# A nanobody against a bacterial topoisomerase II

An arginine stands on one strand of the binding site, a positive charge beside a stretch of valines and isoleucine. The target is topoisomerase II from Alteromonadaceae, possibly a single domain of it, and the binder is a 124-residue nanobody. Every structure and outcome here comes from computation, and none from measurement.

Target sequence: MLTYYFSVSLTYEECRVLYLPKNNAVVVIEERGKRIQIPAKNLRPFVSQTGLRGRFRLQVSEDKKLLSLDRVS

Starting binder: QVQLVESGGGLVQAGGSLRLSCAASRRLGSNYLVAWFRQAPGKEREFVAKILLSNDFTTYGDSVKGRFTISRDNAEYLVYLQMDSLKPEDTAVYYCAAERAISAVGDPGGYQYWGQGTQVTVSS

This is the structural model for those sequences.
């Protein structure tokens, strides 16, 4: 199991990146600089009227399957 | 919309030092990384250094590792490139660029905002 942390601070308008048409995924840059692709659907539940803000813990299997995504702060 | 402006370039003898600054038109915050690139005449643009603003994690290109240091101010308006032990091969136009730390997979560009560049010339 591999664990990554990344931070997001998007305004509500900037969250548009999570709702683009056709198989929407996003690339995040985790705290050690690695680029990680995440399905946008996994971040959408965290969107609010003030946007998307927080530090997130991402857990993936060793064959790169998403296991969990949690806001930790 | 973010505008970036580089400063601090100039002429320096080999072995000398310069400090470049990249000024942002607004606070960048934790959703950005900032990088320096350089381009010499007739060559492709080369990655120099980057800093992730969420935690100050840094990465350097092999040709500058150990000689250059990227850093930022606490207010998140300025990013610096300290260049020590300069060589004639470091002569280039240096650009700062900023990229959102989250982007769409199909997005064609990594870095969305670019400065106009500052010339660094290292004489032998």

Residues are numbered sequentially along each chain, with no antibody scheme. At the start, the binder's CDR3 runs along the target strand from A25 to I29, hydrogen-bonding backbone to backbone through A101, S103 and V105. Binder I102 nestles among target V8, L10, V26 and V28, while binder E99 forms a salt bridge with the arginine, R35. CDR2 rests against the target loop at E31 and R32, and CDR1 touches S9 and I29. Each mutant is compared with the parent sequence, meaning the best design so far.

## V105Y

If V105Y is introduced into CDR3, predicted binding stays about the same. Tyrosine keeps the backbone bond to target A25 and the contact with Q37, trades V26 for V27, and adds a backbone hydrogen bond to N23. The position apparently has room for a ring but gains little from it, so valine stays.

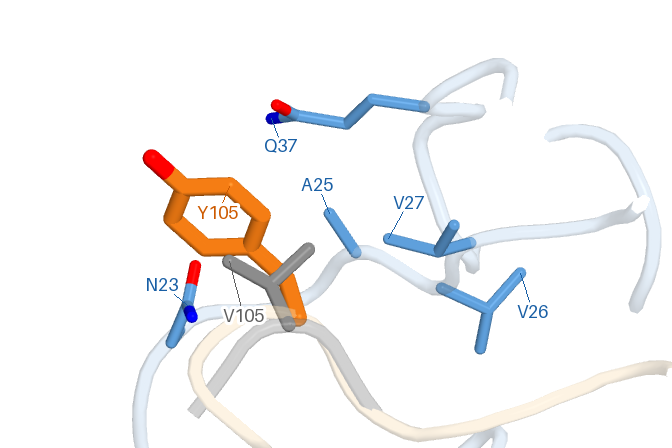
V105Y beside target N23, A25, V26, V27 and Q37, with the old side chain gray, the new one orange and target residues blue. Throughout, dashed lines are the polar contacts of just the one model drawn; the description keeps to bonds found in a majority of the models.

## N55D

The sequence containing N55D is predicted to bind much more loosely. In the parent sequence, this CDR2 asparagine lies against target E31, whereas the mutant cannot be placed reliably. Aspartate has almost the same shape but a negative charge, so repulsion from the glutamate is a plausible cause.

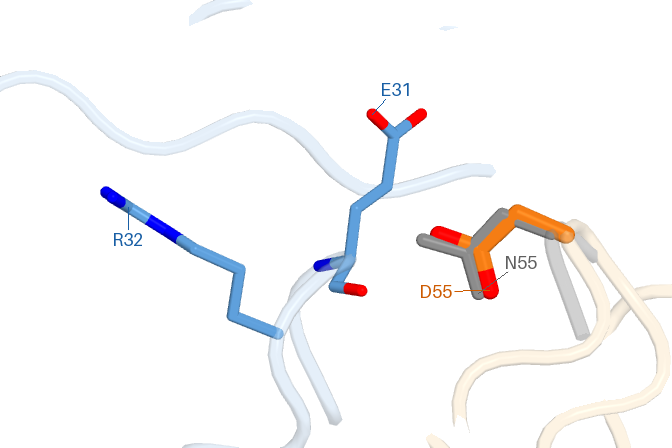
N55D near target E31 and R32, with the mutant laid onto the parent's pose.

## K50T, N55Y and F57Y

Together, K50T, N55Y and F57Y sharply weaken predicted binding. In the parent's CDR2, K50 grazes target G33, N55 meets E31, and F57 covers E31 and R32. The mutant has no dependable binding geometry, and this result alone cannot say which mutation is responsible.

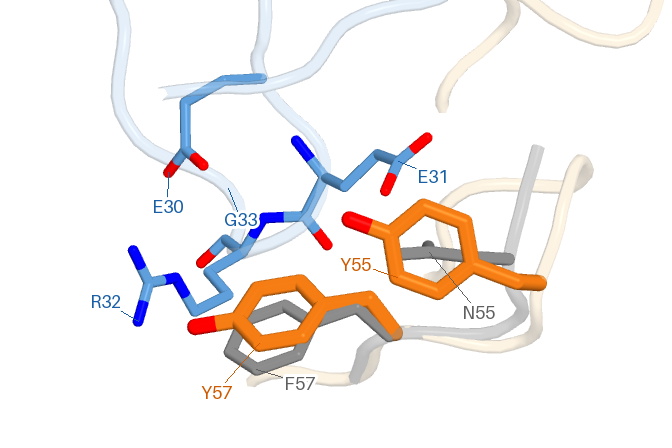
F57Y and N55Y near target E30, E31, R32 and G33, with the mutant laid onto the parent's pose.

## E99D

The computed verdict on E99D is that it probably gives a much worse binder. The CDR3 glutamate forms the salt bridge with target R35, and with aspartate the binder's placement becomes uncertain. The charge is unchanged but the side chain is one methylene shorter, which suggests that reaching the arginine matters.

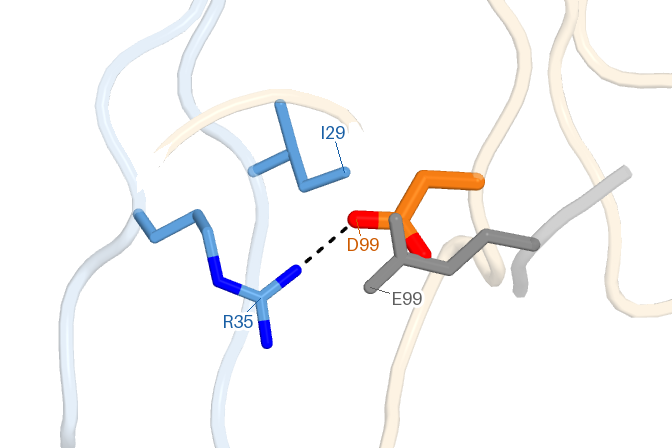
E99D with target I29 and R35.

## N55Y, R100K and A101S

Relative to the parent sequence, N55Y, R100K and A101S make a poorer predicted binder. Residue 55 leaves target E31 and only brushes S7, and binder L52 also loses E31. Lysine at 100 keeps a faint contact with target I29 but none with E14, while serine at 101 lacks alanine's backbone bond to I29. Both CDR2 and CDR3 seem to loosen, though no single mutation can be blamed.

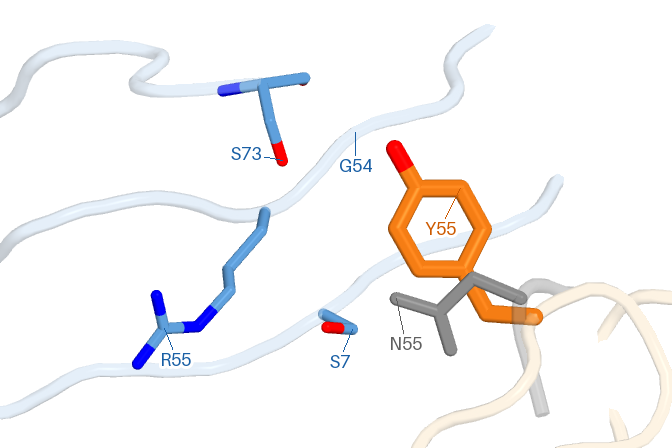
N55Y with target S7, G54, R55 and S73, the parent binder laid onto the mutant's pose.

## F57Y

F57Y likely leaves complex formation about unchanged in the model. Tyrosine lies against target E31 and R32 just as phenylalanine does, so the added hydroxyl seems to be tolerated without contributing. This mutation alone therefore does not explain the earlier loss with K50T and N55Y. The parent keeps F57.

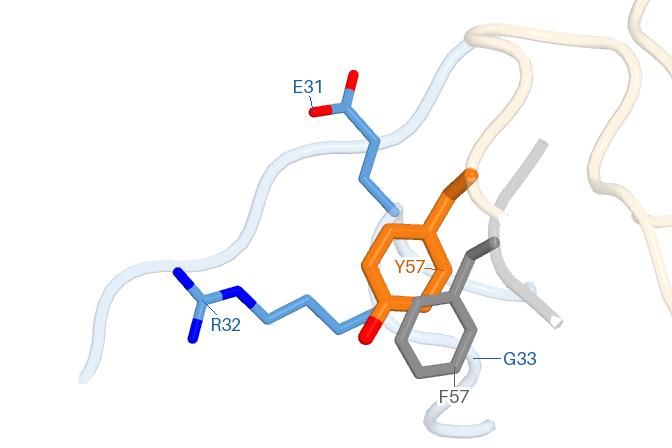
F57Y with target E31, R32 and G33.

## N55Y

If N55Y is introduced by itself, binding is expected to weaken greatly. Asparagine's contact with target E31 gives way to an unreliable complex, perhaps because the ring is too bulky for this spot. The mutation could account for the loss in both combinations that contain it, although the contacts do not explain why the one with R100K and A101S suffers less.

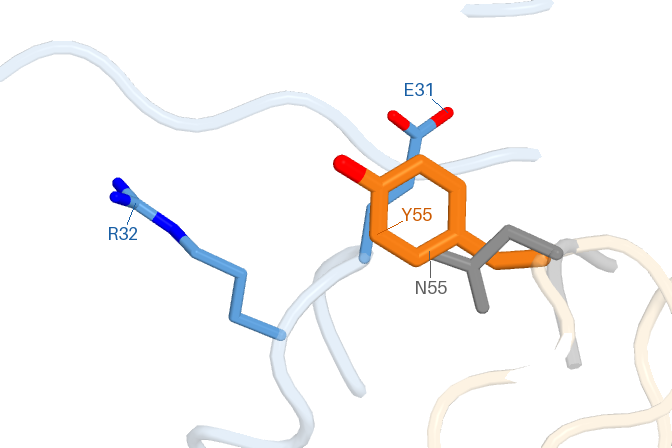
N55Y near target E31 and R32, with the mutant laid onto the parent's pose.

## L52T

The sequence containing L52T is predicted to bind about as tightly as its parent. The CDR2 leucine presses on target I29 and E31, while the smaller threonine only skims E30, E31 and G33. Leucine's packing thus appears to contribute little, but with no gain from the change, L52 remains.

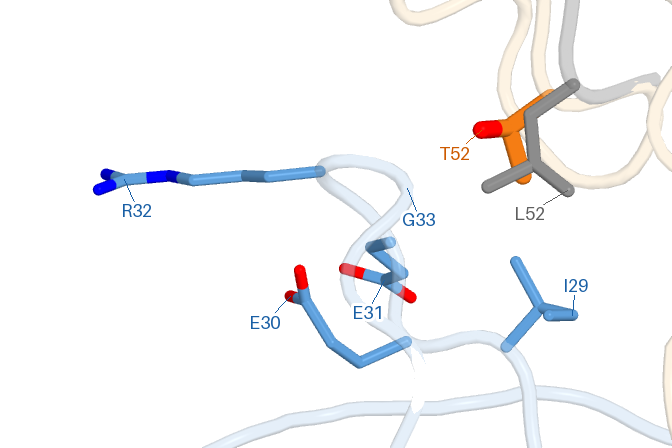
L52T with target I29, E30, E31, R32 and G33.

## S54H

S54H leaves predicted binding much as it is. The CDR2 serine hardly reaches target S7 and E31, whereas histidine settles against S7 and S9. Binder L52 meanwhile loses its contact with E31, so gain and loss may cancel. The mutation is not kept.

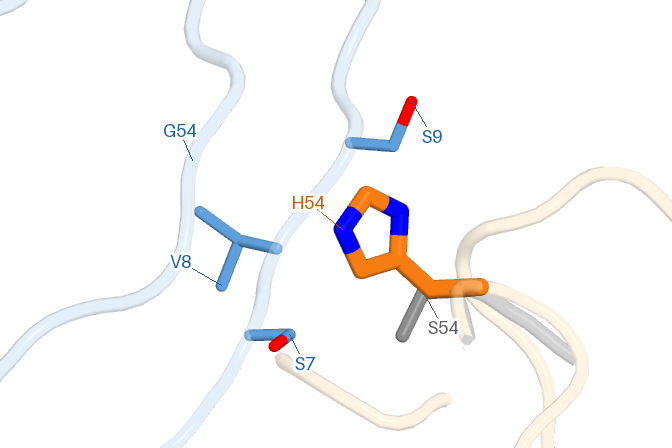
S54H with target S7, V8, S9 and G54, the parent binder laid onto the mutant's pose.

## I102Y, S103E and V105K

I102Y, S103E and V105K together probably give a far worse binder, by the computation. The original residues supply the packing among target V8, L10, V26 and V28 and the backbone bonds to V27 and A25. No trustworthy complex emerges for the mutant. A large ring may crowd the hydrophobic patch, or the new charges may suit the strand poorly, but these effects cannot be separated.

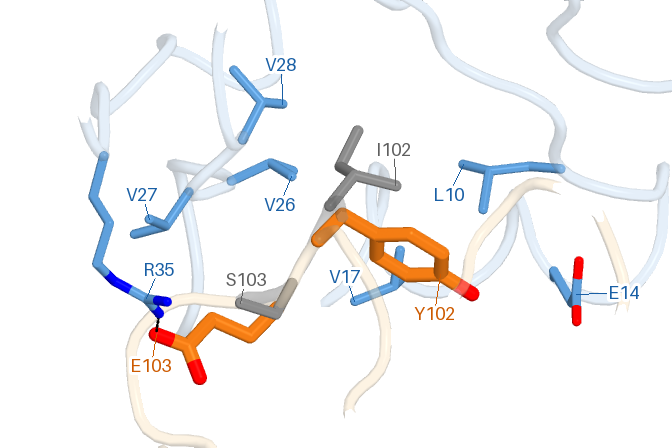
I102Y and S103E with target L10, E14, V17, V26, V27, V28 and R35.

## S30T, S54N and R100M

Compared with the parent sequence, S30T, S54N and R100M make a poorer binder in the prediction. All sit at the fringe. Residue 30 still grazes target S9, residue 54 still grazes S7 and E31, and methionine at 100 adds a faint contact with L10 to those with E14 and I29. Removing a positive charge near E14 might matter, but the contacts offer no clear explanation.

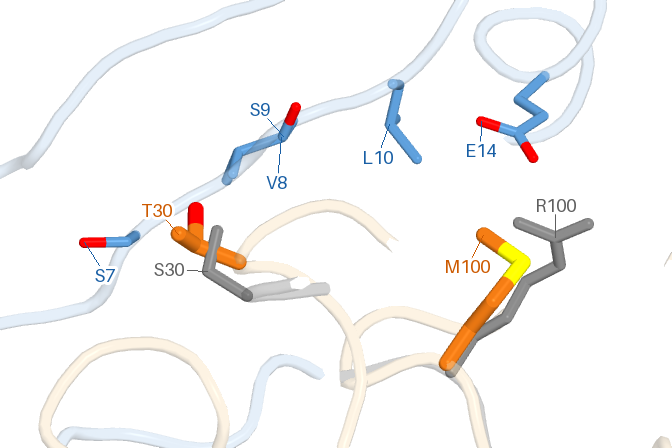
R100M and S30T with target S7, V8, S9, L10 and E14.

## F57Q

F57Q is predicted to disfavor complex formation. Glutamine touches target E31 and R32 as phenylalanine does, so the difference presumably lies in the quality of the contact. Since tyrosine is tolerated, a flat aromatic ring may cover these long side chains better than a flexible amide can.

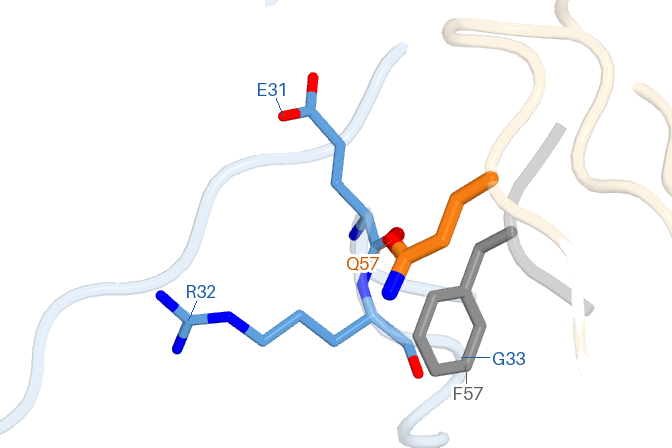
F57Q with target E31, R32 and G33.

## L52Q, S54L and A101P

If L52Q, S54L and A101P are introduced, modelled binding weakens. In the parent, L52 contacts target I29 and E31, S54 lies at the rim, and A101 bonds to the backbone of I29. The mutant's position is uncertain. Proline has no backbone NH to donate and could disrupt strand pairing, but the CDR2 mutations may also contribute.

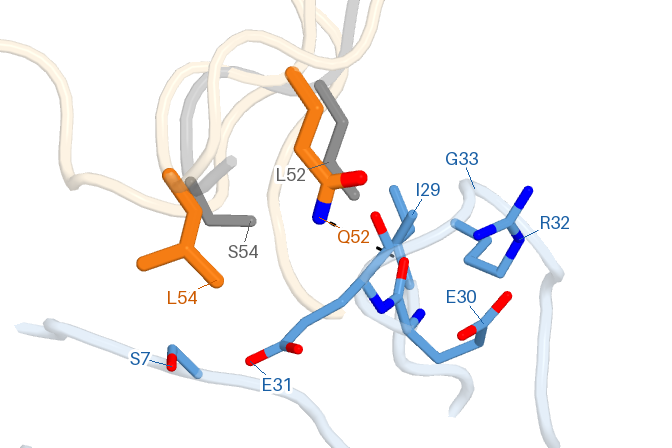
L52Q and S54L with target S7, I29, E30, E31, R32 and G33.

## A101V

The sequence containing A101V is predicted to bind more tightly. Valine preserves alanine's backbone bond to target I29 and adds packing against that residue. Its branched, nonpolar side chain favors an extended backbone and suits an isoleucine neighbor, which may explain the gain. This mutant becomes the parent sequence.

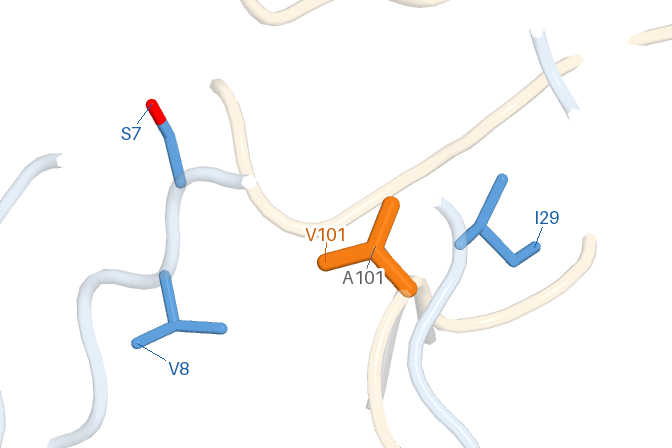
A101V with target S7, V8 and I29.

## S103R

S103R strengthens predicted binding. Arginine keeps serine's backbone bond to target V27 and also lies against that valine, while binder V105 shifts its contact from V26 to V27. No new salt bridge appears, so the benefit may come from the arginine's hydrocarbon stem covering nonpolar surface. R103 joins V101 in the parent sequence.

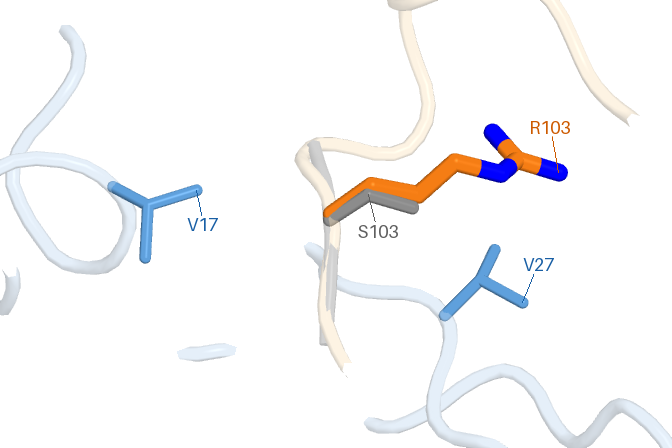
S103R with target V17 and V27.

## F57Y, V105A and G110N

The prediction for F57Y, V105A and G110N together is probably a better binder. Tyrosine retains the ring's contact with target R32. Alanine keeps the backbone bond to A25 and the contact with Q37, touching V26 in place of V27. Where glycine has no steady contact, asparagine at 110 rests against target R35 and hydrogen-bonds to it. That addition is an attractive explanation, but G110N is not tested alone. All three mutations are carried forward.

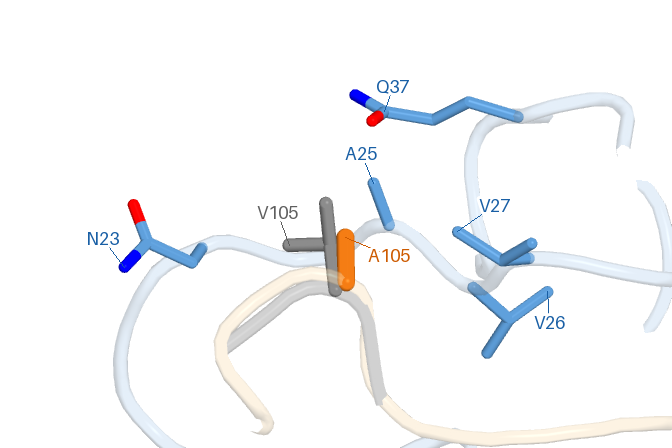
V105A with target N23, A25, V26, V27 and Q37.

## N31F

Relative to the updated parent sequence, N31F makes a poorer predicted binder. The CDR1 asparagine hydrogen-bonds to the backbone of target S9, whereas phenylalanine spreads over S7, V8 and S9 without that bond. Binder R100 gains a salt bridge with target E14, yet this does not compensate. An exposed strand backbone seems better served by a polar partner than by a ring.

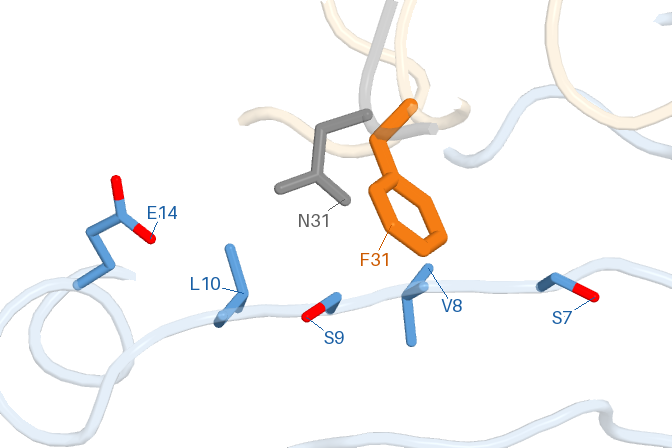
N31F with target S7, V8, S9, L10 and E14.

## Y57T, V101Y and A105V

Y57T, V101Y and A105V are predicted to disfavor complex formation strongly. Threonine gives up target R32 and scarcely reaches E31. Tyrosine at 101 keeps its hold on I29 and adds a backbone bond to V28, but residue 105 loses its backbone bond to A25. Binder I102 also loses target V8 and N110 its hydrogen bond to R35, although binder R26 gains a salt bridge with target E14. The losses suggest a displaced CDR3 and a weaker CDR2 contact, with no one mutation isolated as the cause. The parent is retained.

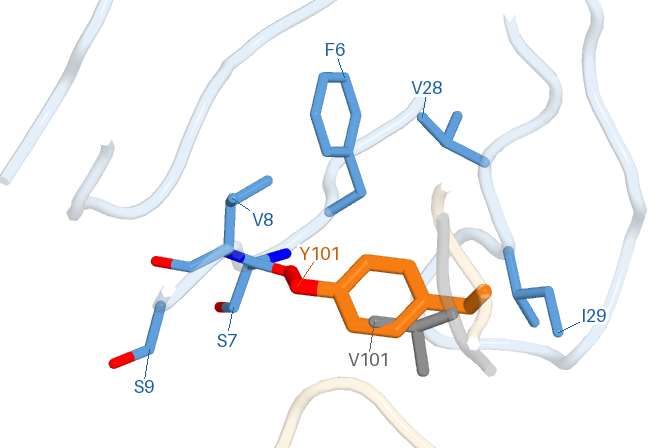
V101Y with target F6, S7, V8, S9, V28 and I29.

## The resulting design

The best design carries F57Y, A101V, S103R, V105A and G110N. It is predicted to bind far better than the starting nanobody, with a confidently modelled interface.

Final binder: QVQLVESGGGLVQAGGSLRLSCAASRRLGSNYLVAWFRQAPGKEREFVAKILLSNDYTTYGDSVKGRFTISRDNAEYLVYLQMDSLKPEDTAVYYCAAERVIRAAGDPGNYQYWGQGTQVTVSS

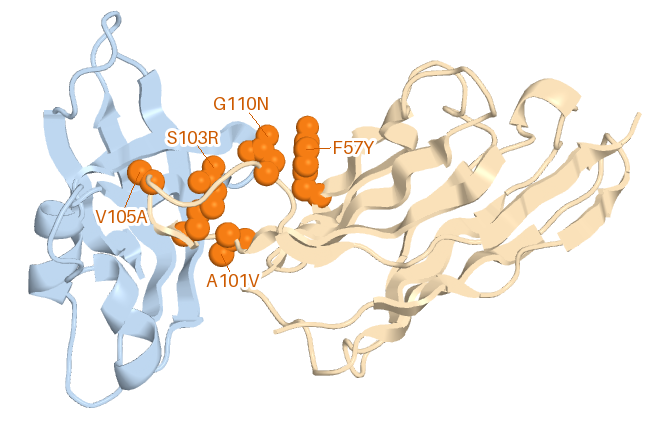
The whole final complex, with the target pale blue, the binder pale orange and side chains that differ from the start as orange spheres.

## What this target wants from a binder

The predictions favor a CDR3 that pairs with target A25, V27 and I29 through binder positions 105, 103 and 101. Valine at 101 and arginine at 103 add packing while preserving those backbone bonds, and 105 is more permissive. I102 occupies the hydrophobic patch, though it is never varied alone. Target R35 is best met by glutamate at 99, with asparagine at 110 as a plausible further partner.

Around this core, the models prefer asparagine at binder position 31 for the backbone of target S9, asparagine at 55 for the backbone of E31, and an aromatic ring at 57 against R32. Positions 52 and 54 tolerate some change. The predictions argue against shortening E99, putting aspartate or tyrosine at 55, replacing the ring at 57 with glutamine, or trading the hydrogen bond of N31 for bulk.